# A nanobody against a GFA family protein

A glutamate sits at the end of a strand on the target, a GFA family protein from Betaproteobacteria, offering a negative charge right beside a greasy leucine. The starting nanobody reaches this site with all three of its binding loops, CDR1, CDR2 and CDR3.

Target sequence: MTRKSLTTAHGGGCACGHVRYLMHDAPMFVHCCHCTRCQRETGGPFAHHAMIEFTAFSVLEGEPEFVLVPTDSGGKHWVARCPHCRTALWNEHGSRRAITRYVRVGTLDAPSQFPPLAHIYVRSKQPWLTLEDGAPQFAGYYDAAKAWPQESLARYASAKTARVHERAKSGAARRKESTKSTG

Starting binder: EVQLLESGGGLVQPGGSLRLSCAASGFIVSKYYISWVRQAPGKGPEWVSGISRKEGYTYYADSVKGRFTISRDNSKNTLYLQMNSLRAEDTAVYYCARIIGYSPGNEIRFFYRGQGTLVTVSS

In silico complex, binder last:
């Protein structure tokens, strides 16, 4: 499958218009998570996520507020929210410098363009909801190496390399700044 | 008051080069995602290039990738677009802009833009 060569980007934002963002490319993958945590966080039957690497994602306007949501496992889960209307826009897992942004599809300007390619944690799916879209269903999670397109895996690997380079550059800059400010 | 002032446009032959400038006032350029958008005669706006806030990641439309370079000078609060290997189809009014992204149908919507600077590529 050839990479898209068009200028098609996908904008989105919060309900009040304060925070605007841009996905510069199609997401690497899209899924709906039916776990009870996603149900609680959204107040709905599932979370609909478009996963895009940080190098293809930009904040256009506004300043999101990052809220740490506690987990039973002790892992870190950050939700980017509009500070004014509190719309949840995307999640970052593990760290605020995570590779992947889990964009809430409902905050995209044209959300119907992003149907799920998989349903995960269907063991806790609301029983009244019937899934007839034909997408694969997983009682738990999938193996990304098997479920994701090869192009998406390559994009993730490239973004991971970019993050490593950025961290090394930031560490070198901090060491130089610290040396200058000792005195 | 937010202002964006483009300059550097002109008449150039195919294969030539131009450097566009965008002097910003009323905001700090490194705190915003800023784009170059062009509009050719009889056509709608076309996003050309953008630079992310803080980290300065650069993005390009496929039609200009490899030929155009976006940059900024934070000390002068100014963006640049270096345009090399110019072609007739690059003829357009070029705008420096803060955009709110795409609406349904992928149209560009602007928060702010300047008056534009005309680039004409003709033999």

Every structure and outcome here is a computed prediction, with no experiment behind it. Numbering runs sequentially along each chain and follows no antibody scheme. Edits are always in the binder, and each variant is compared with the template, the best design so far.

## The strand from S58 to E61

Which is predicted to bind more tightly, G105D/F111R or the starting template? The variant is, and it becomes the template. In CDR3, F111 rests against target E61. R111 keeps that contact and adds a salt bridge, while binder I100 also settles against E61. Position 105 has no lasting contact before or after. The new charge pair is a plausible cause, but the two edits are not separated.

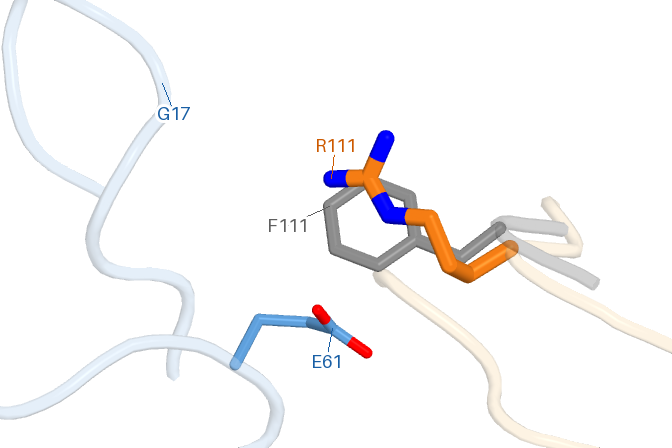
F111R beside target G17 and E61, with the old side chain gray, the new one orange and target residues blue. Each close-up shows one of several predicted models, with close polar atoms joined by dashes; the text follows the consensus of the predictions, so the two can differ.

Should we welcome Y33N or worry about it? Predicted binding is far worse, so the template stays. Y33 in CDR1 lies across target H24, S58 and L60, and with asparagine there the binder finds no reliable placement. A small polar amide probably cannot replace the ring's broad surface.

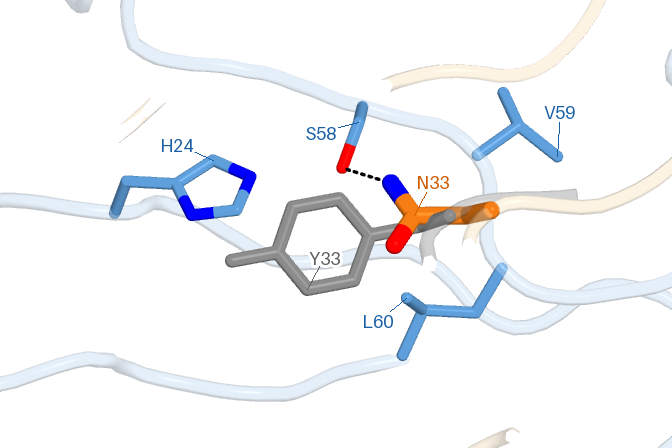
Y33N with target H24, S58, V59 and L60.

In deciding what to keep, should we expect R98H to bind better or worse than the template? It is predicted to bind worse, so R98 stays. This CDR3 arginine forms a salt bridge with target E61. Histidine makes a hydrogen bond instead, and the binder shifts. Being shorter and mostly neutral, it is likely a poorer partner for the carboxylate.

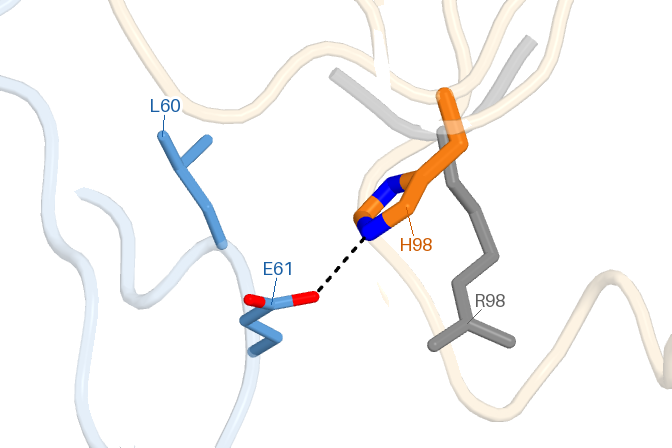
R98H with target L60 and E61.

Does E55D/I99T help or hurt? It hurts predicted binding greatly and is dropped. Either acid at CDR2 position 55 sits near the like charge of target E166. In CDR3, I99 grazes target L60 and E61, whereas threonine grazes only L60. Losing hydrophobic bulk may matter, but these small contact changes do not explain so large a loss.

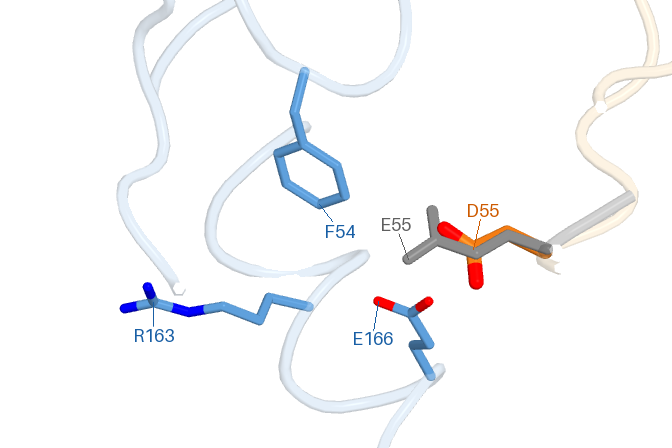
E55D with target F54, R163 and E166.

## The CDR2 face and the base of CDR3

Compare Y57N/I99V with the template: which should bind more tightly? The template is predicted to, and it stays. Y57 in CDR2 lies against target F54, T55 and E166, none of which asparagine holds. V99 brushes L60 but no longer E61, and binder R109 gains a salt bridge to target D109. Either smaller side chain could be responsible.

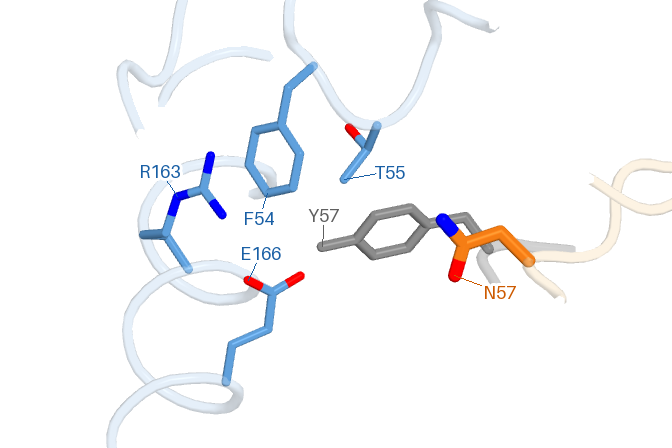
Y57N with target F54, T55, R163 and E166.

Is R111P cause for hope or concern? Binding is predicted to become far worse, and the edit is discarded. Proline gives up both the packing and the salt bridge with target E61. Its ring also restricts the backbone and removes an amide hydrogen, which may distort the base of CDR3.

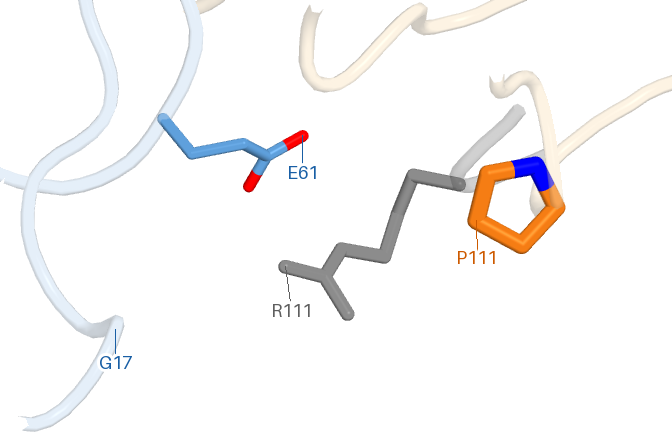
R111P with target G17 and E61.

Before choosing, where should we place Y59S relative to the template? Its predicted binding is worse, so Y59 stays. This CDR2 tyrosine covers target H24 and T55 and hydrogen-bonds to the T55 backbone. Serine only skims H24, and the binder moves. Its hydroxyl presumably lacks the reach, and a new salt bridge from binder R109 to target D109 does not make up the loss.

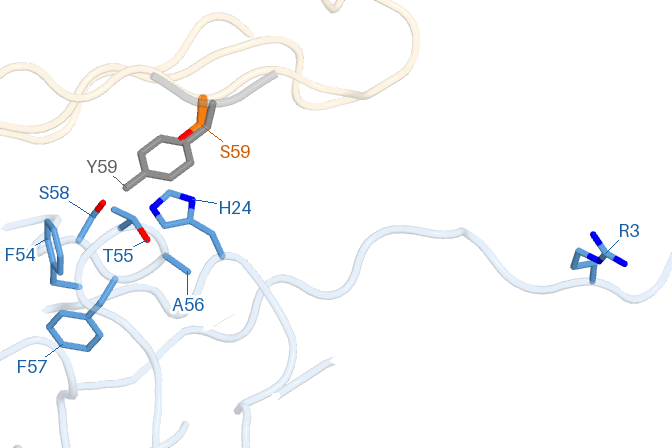
Y59S among target residues including H24, F54, T55 and S58.

## CDR3 and the target's N-terminal segment

Does K54E/N106G help or hurt? It helps predicted binding, and both edits enter the template. Position 54 in CDR2 makes no stable contact either way, and glycine gives up N106's faint touch on target T7. Binder R109 gains a salt bridge to target D109, while I100 leaves target E61. Glycine might ease a turn in CDR3, but the contacts offer no clear explanation.

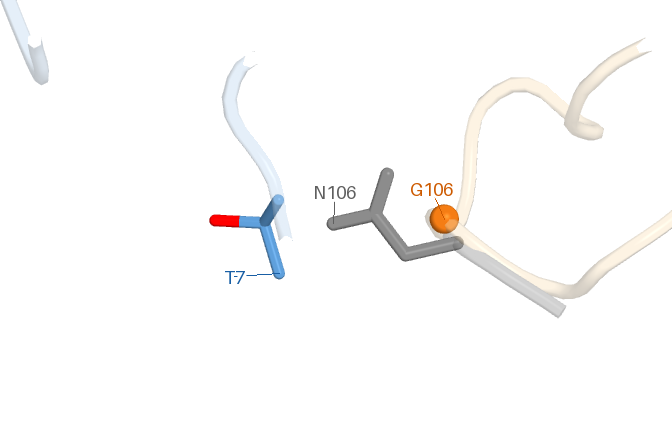
N106G with target T7.

Which should hold the target more tightly, Y102L or the template? The prediction favors Y102L, which becomes the template. Tyrosine lies on target A9 and L22. Leucine keeps both, adds T7 and forms a backbone-to-backbone hydrogen bond with G11. As the binder shifts, its S103 and P104 gain backbone hydrogen bonds to target T7, and I100 returns to target E61. The smaller hydrophobic side chain probably lets the two backbones approach and pair.

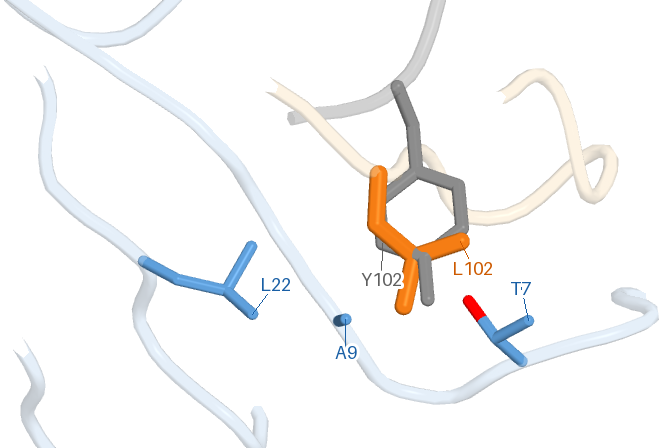
Y102L with target T7, A9 and L22.

Need we worry about Y57A/D105L? No, predicted binding is about the same, and the template stays. Alanine loses the ring's contacts with target F54 and T55, while position 105 trades a light touch on target L6 for packing against R3. Either Y57 is dispensable here or the leucine compensates. This casts some suspicion on I99V in the earlier pair.

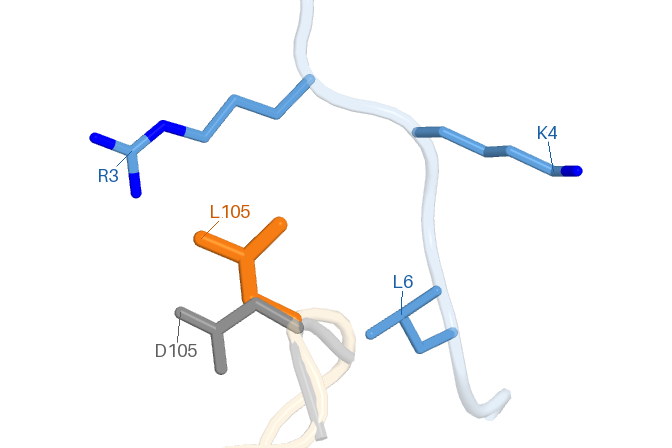
D105L with target R3, K4 and L6.

Should P104A bind any worse than the template? No, the two are predicted to be about equal, and P104 stays. Proline rests on target H10 and pairs its backbone with those of L6 and T7. Alanine loses H10 but pairs with T7 and A9. Backbone bonds need no particular side chain, which may explain the tolerance.

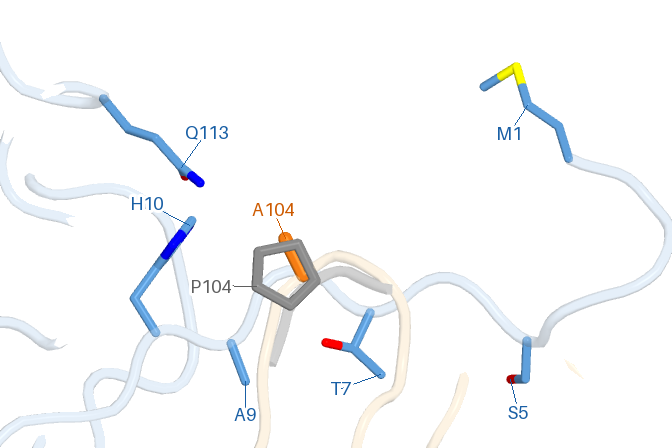
P104A among target residues including T7, A9 and H10.

## Around target E61

Does Y32R/R111Y help or hurt? Neither, by prediction, so the template is unchanged. Both residues at CDR1 position 32 merely brush target E61. Y111 still lies against E61 without the salt bridge, and binder framework residue E46 picks up target S5. The bridge may be dispensable, though R32 could offset the lost charge.

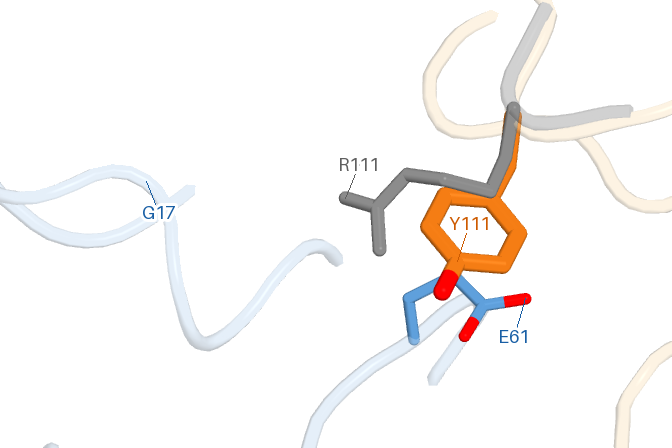
R111Y with target G17 and E61.

Between R111L and the template, which is predicted to bind more tightly? They look equivalent, and R111 stays. Leucine keeps the packing against target E61 but cannot form a salt bridge. This single edit suggests that packing is enough in the present template, and it cautions against crediting the first variant's gain to charge alone.

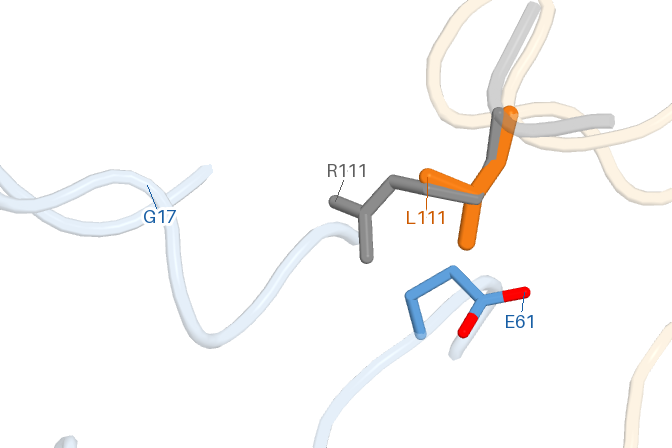
R111L with target G17 and E61.

Should we welcome P104L/R111E or worry about it? Modelled binding is far worse, and neither edit is kept. E111 still touches target E61, but now sets acid against acid. L104 contacts target T8 and H10 without proline's backbone bonds. Binder L102 also loses target T7 and G11, and S103 loses its bond to T7. Charge repulsion and lost backbone pairing are both plausible causes.

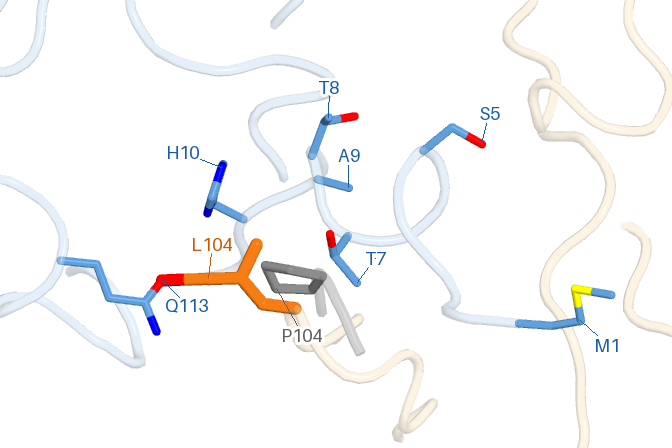
P104L among target residues including T7, T8 and H10.

## The rim and CDR1

Should we expect V29F/F110I to bind better or worse than the template? It is predicted to bind about the same and is not carried forward. Neither position holds a target contact before or after, which fits the result. Binder R111 loses its packing against target E61 at no evident cost.

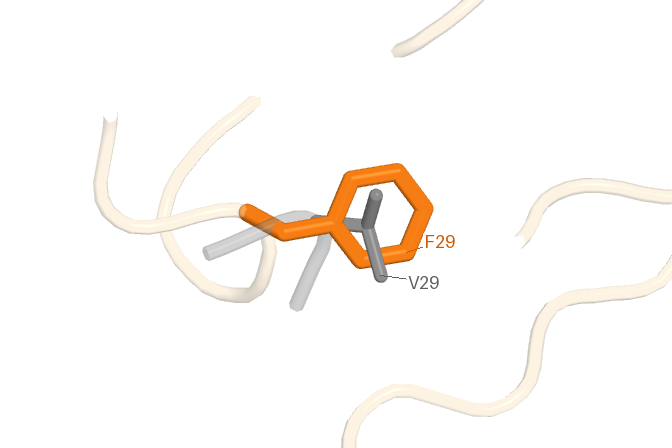
V29F, with no target residue close enough to draw.

Does Y57L/R109N help or hurt? Predicted binding hardly changes, and the template stays. Leucine only skims target F54 and T55, where tyrosine packs. Meanwhile two like-charge pairs disappear, binder R109 with target R20 and binder E55 with target E166. Less repulsion may balance less packing, or neither may matter much.

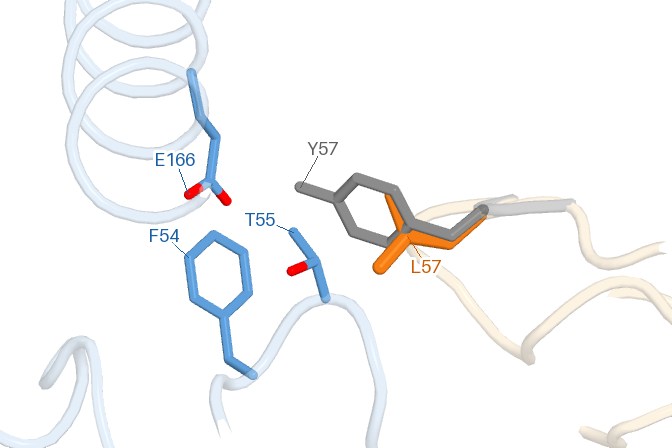
Y57L with target F54, T55 and E166.

Which should bind more tightly, D105R/R109D or the template? They are predicted to be about level, so the template remains. R105 brushes target K4 and S5 as well as the L6 that aspartate grazes. The binder's new D109 ends the like-charge pairing with target R20 but forms no lasting contact. Such loose contacts may be why swapping the charges does little.

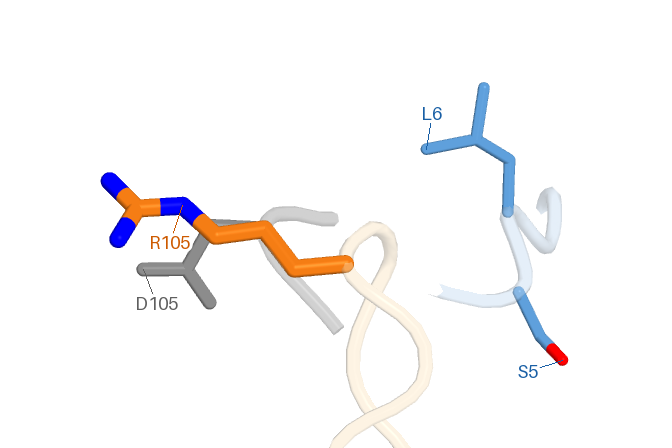
D105R with target S5 and L6.

Is Y33F/G106F cause for hope or concern? Binding is predicted to worsen, and the template stays. F33 keeps the ring's contacts with target H24, S58 and L60. F106 lies against target D109, whereas glycine grazes L6 and T7. The binder shifts, and its L102, S103 and P104 all lose target T7. Bulk at 106 may pull the loop away, though a role for the missing Y33 hydroxyl cannot be excluded.

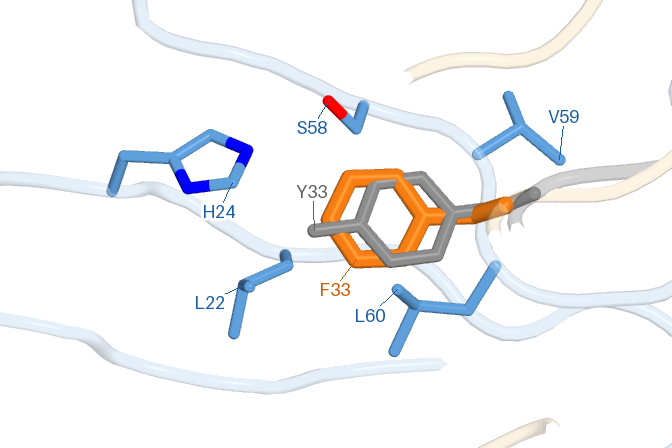
Y33F with target L22, H24, S58, V59 and L60.

## The whole interface

The best design overall carries K54E/Y102L/G105D/N106G/F111R. It is predicted to bind far better than the start, with a confidently modelled interface.

Final binder: EVQLLESGGGLVQPGGSLRLSCAASGFIVSKYYISWVRQAPGKGPEWVSGISREEGYTYYADSVKGRFTISRDNSKNTLYLQMNSLRAEDTAVYYCARIIGLSPDGEIRFRYRGQGTLVTVSS

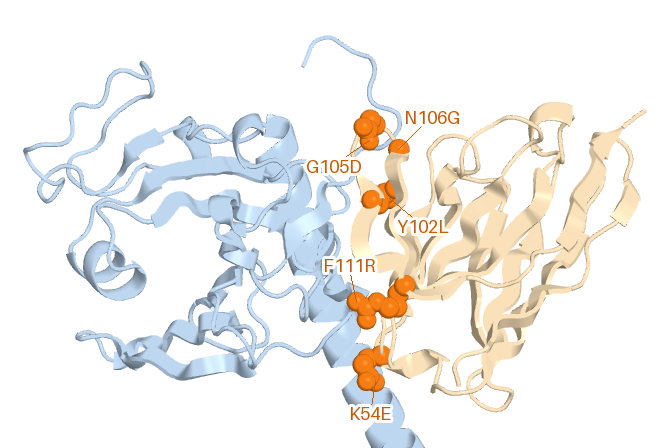
The final complex, with the target pale blue, the binder pale orange and side chains that differ from the start as orange spheres.

The predictions favor an aromatic ring at binder position 33 over target H24, S58 and L60, a tyrosine at 59 reaching the target's T55 backbone, and an arginine at 98 paired with target E61. Binder R53, which bridges to target E63, and I100, which bonds to target R20, are never varied. Isoleucine is the cautious choice at 99, although its replacements come only in paired edits.

At the tip of CDR3, they favor leucine at 102 and a loop whose backbone pairs with the target's N-terminal segment, perhaps helped by glycine at 106. Position 111 accepts arginine, leucine or, alongside Y32R, tyrosine against target E61. Binder positions 57, 105 and 109 appear more forgiving.

The predictions argue against small polar residues at 33 or 59, histidine at 98 and proline at 111. With less certainty, they also argue against an acid at 111 and against bulk at 104 or 106 that draws CDR3 away from target T7.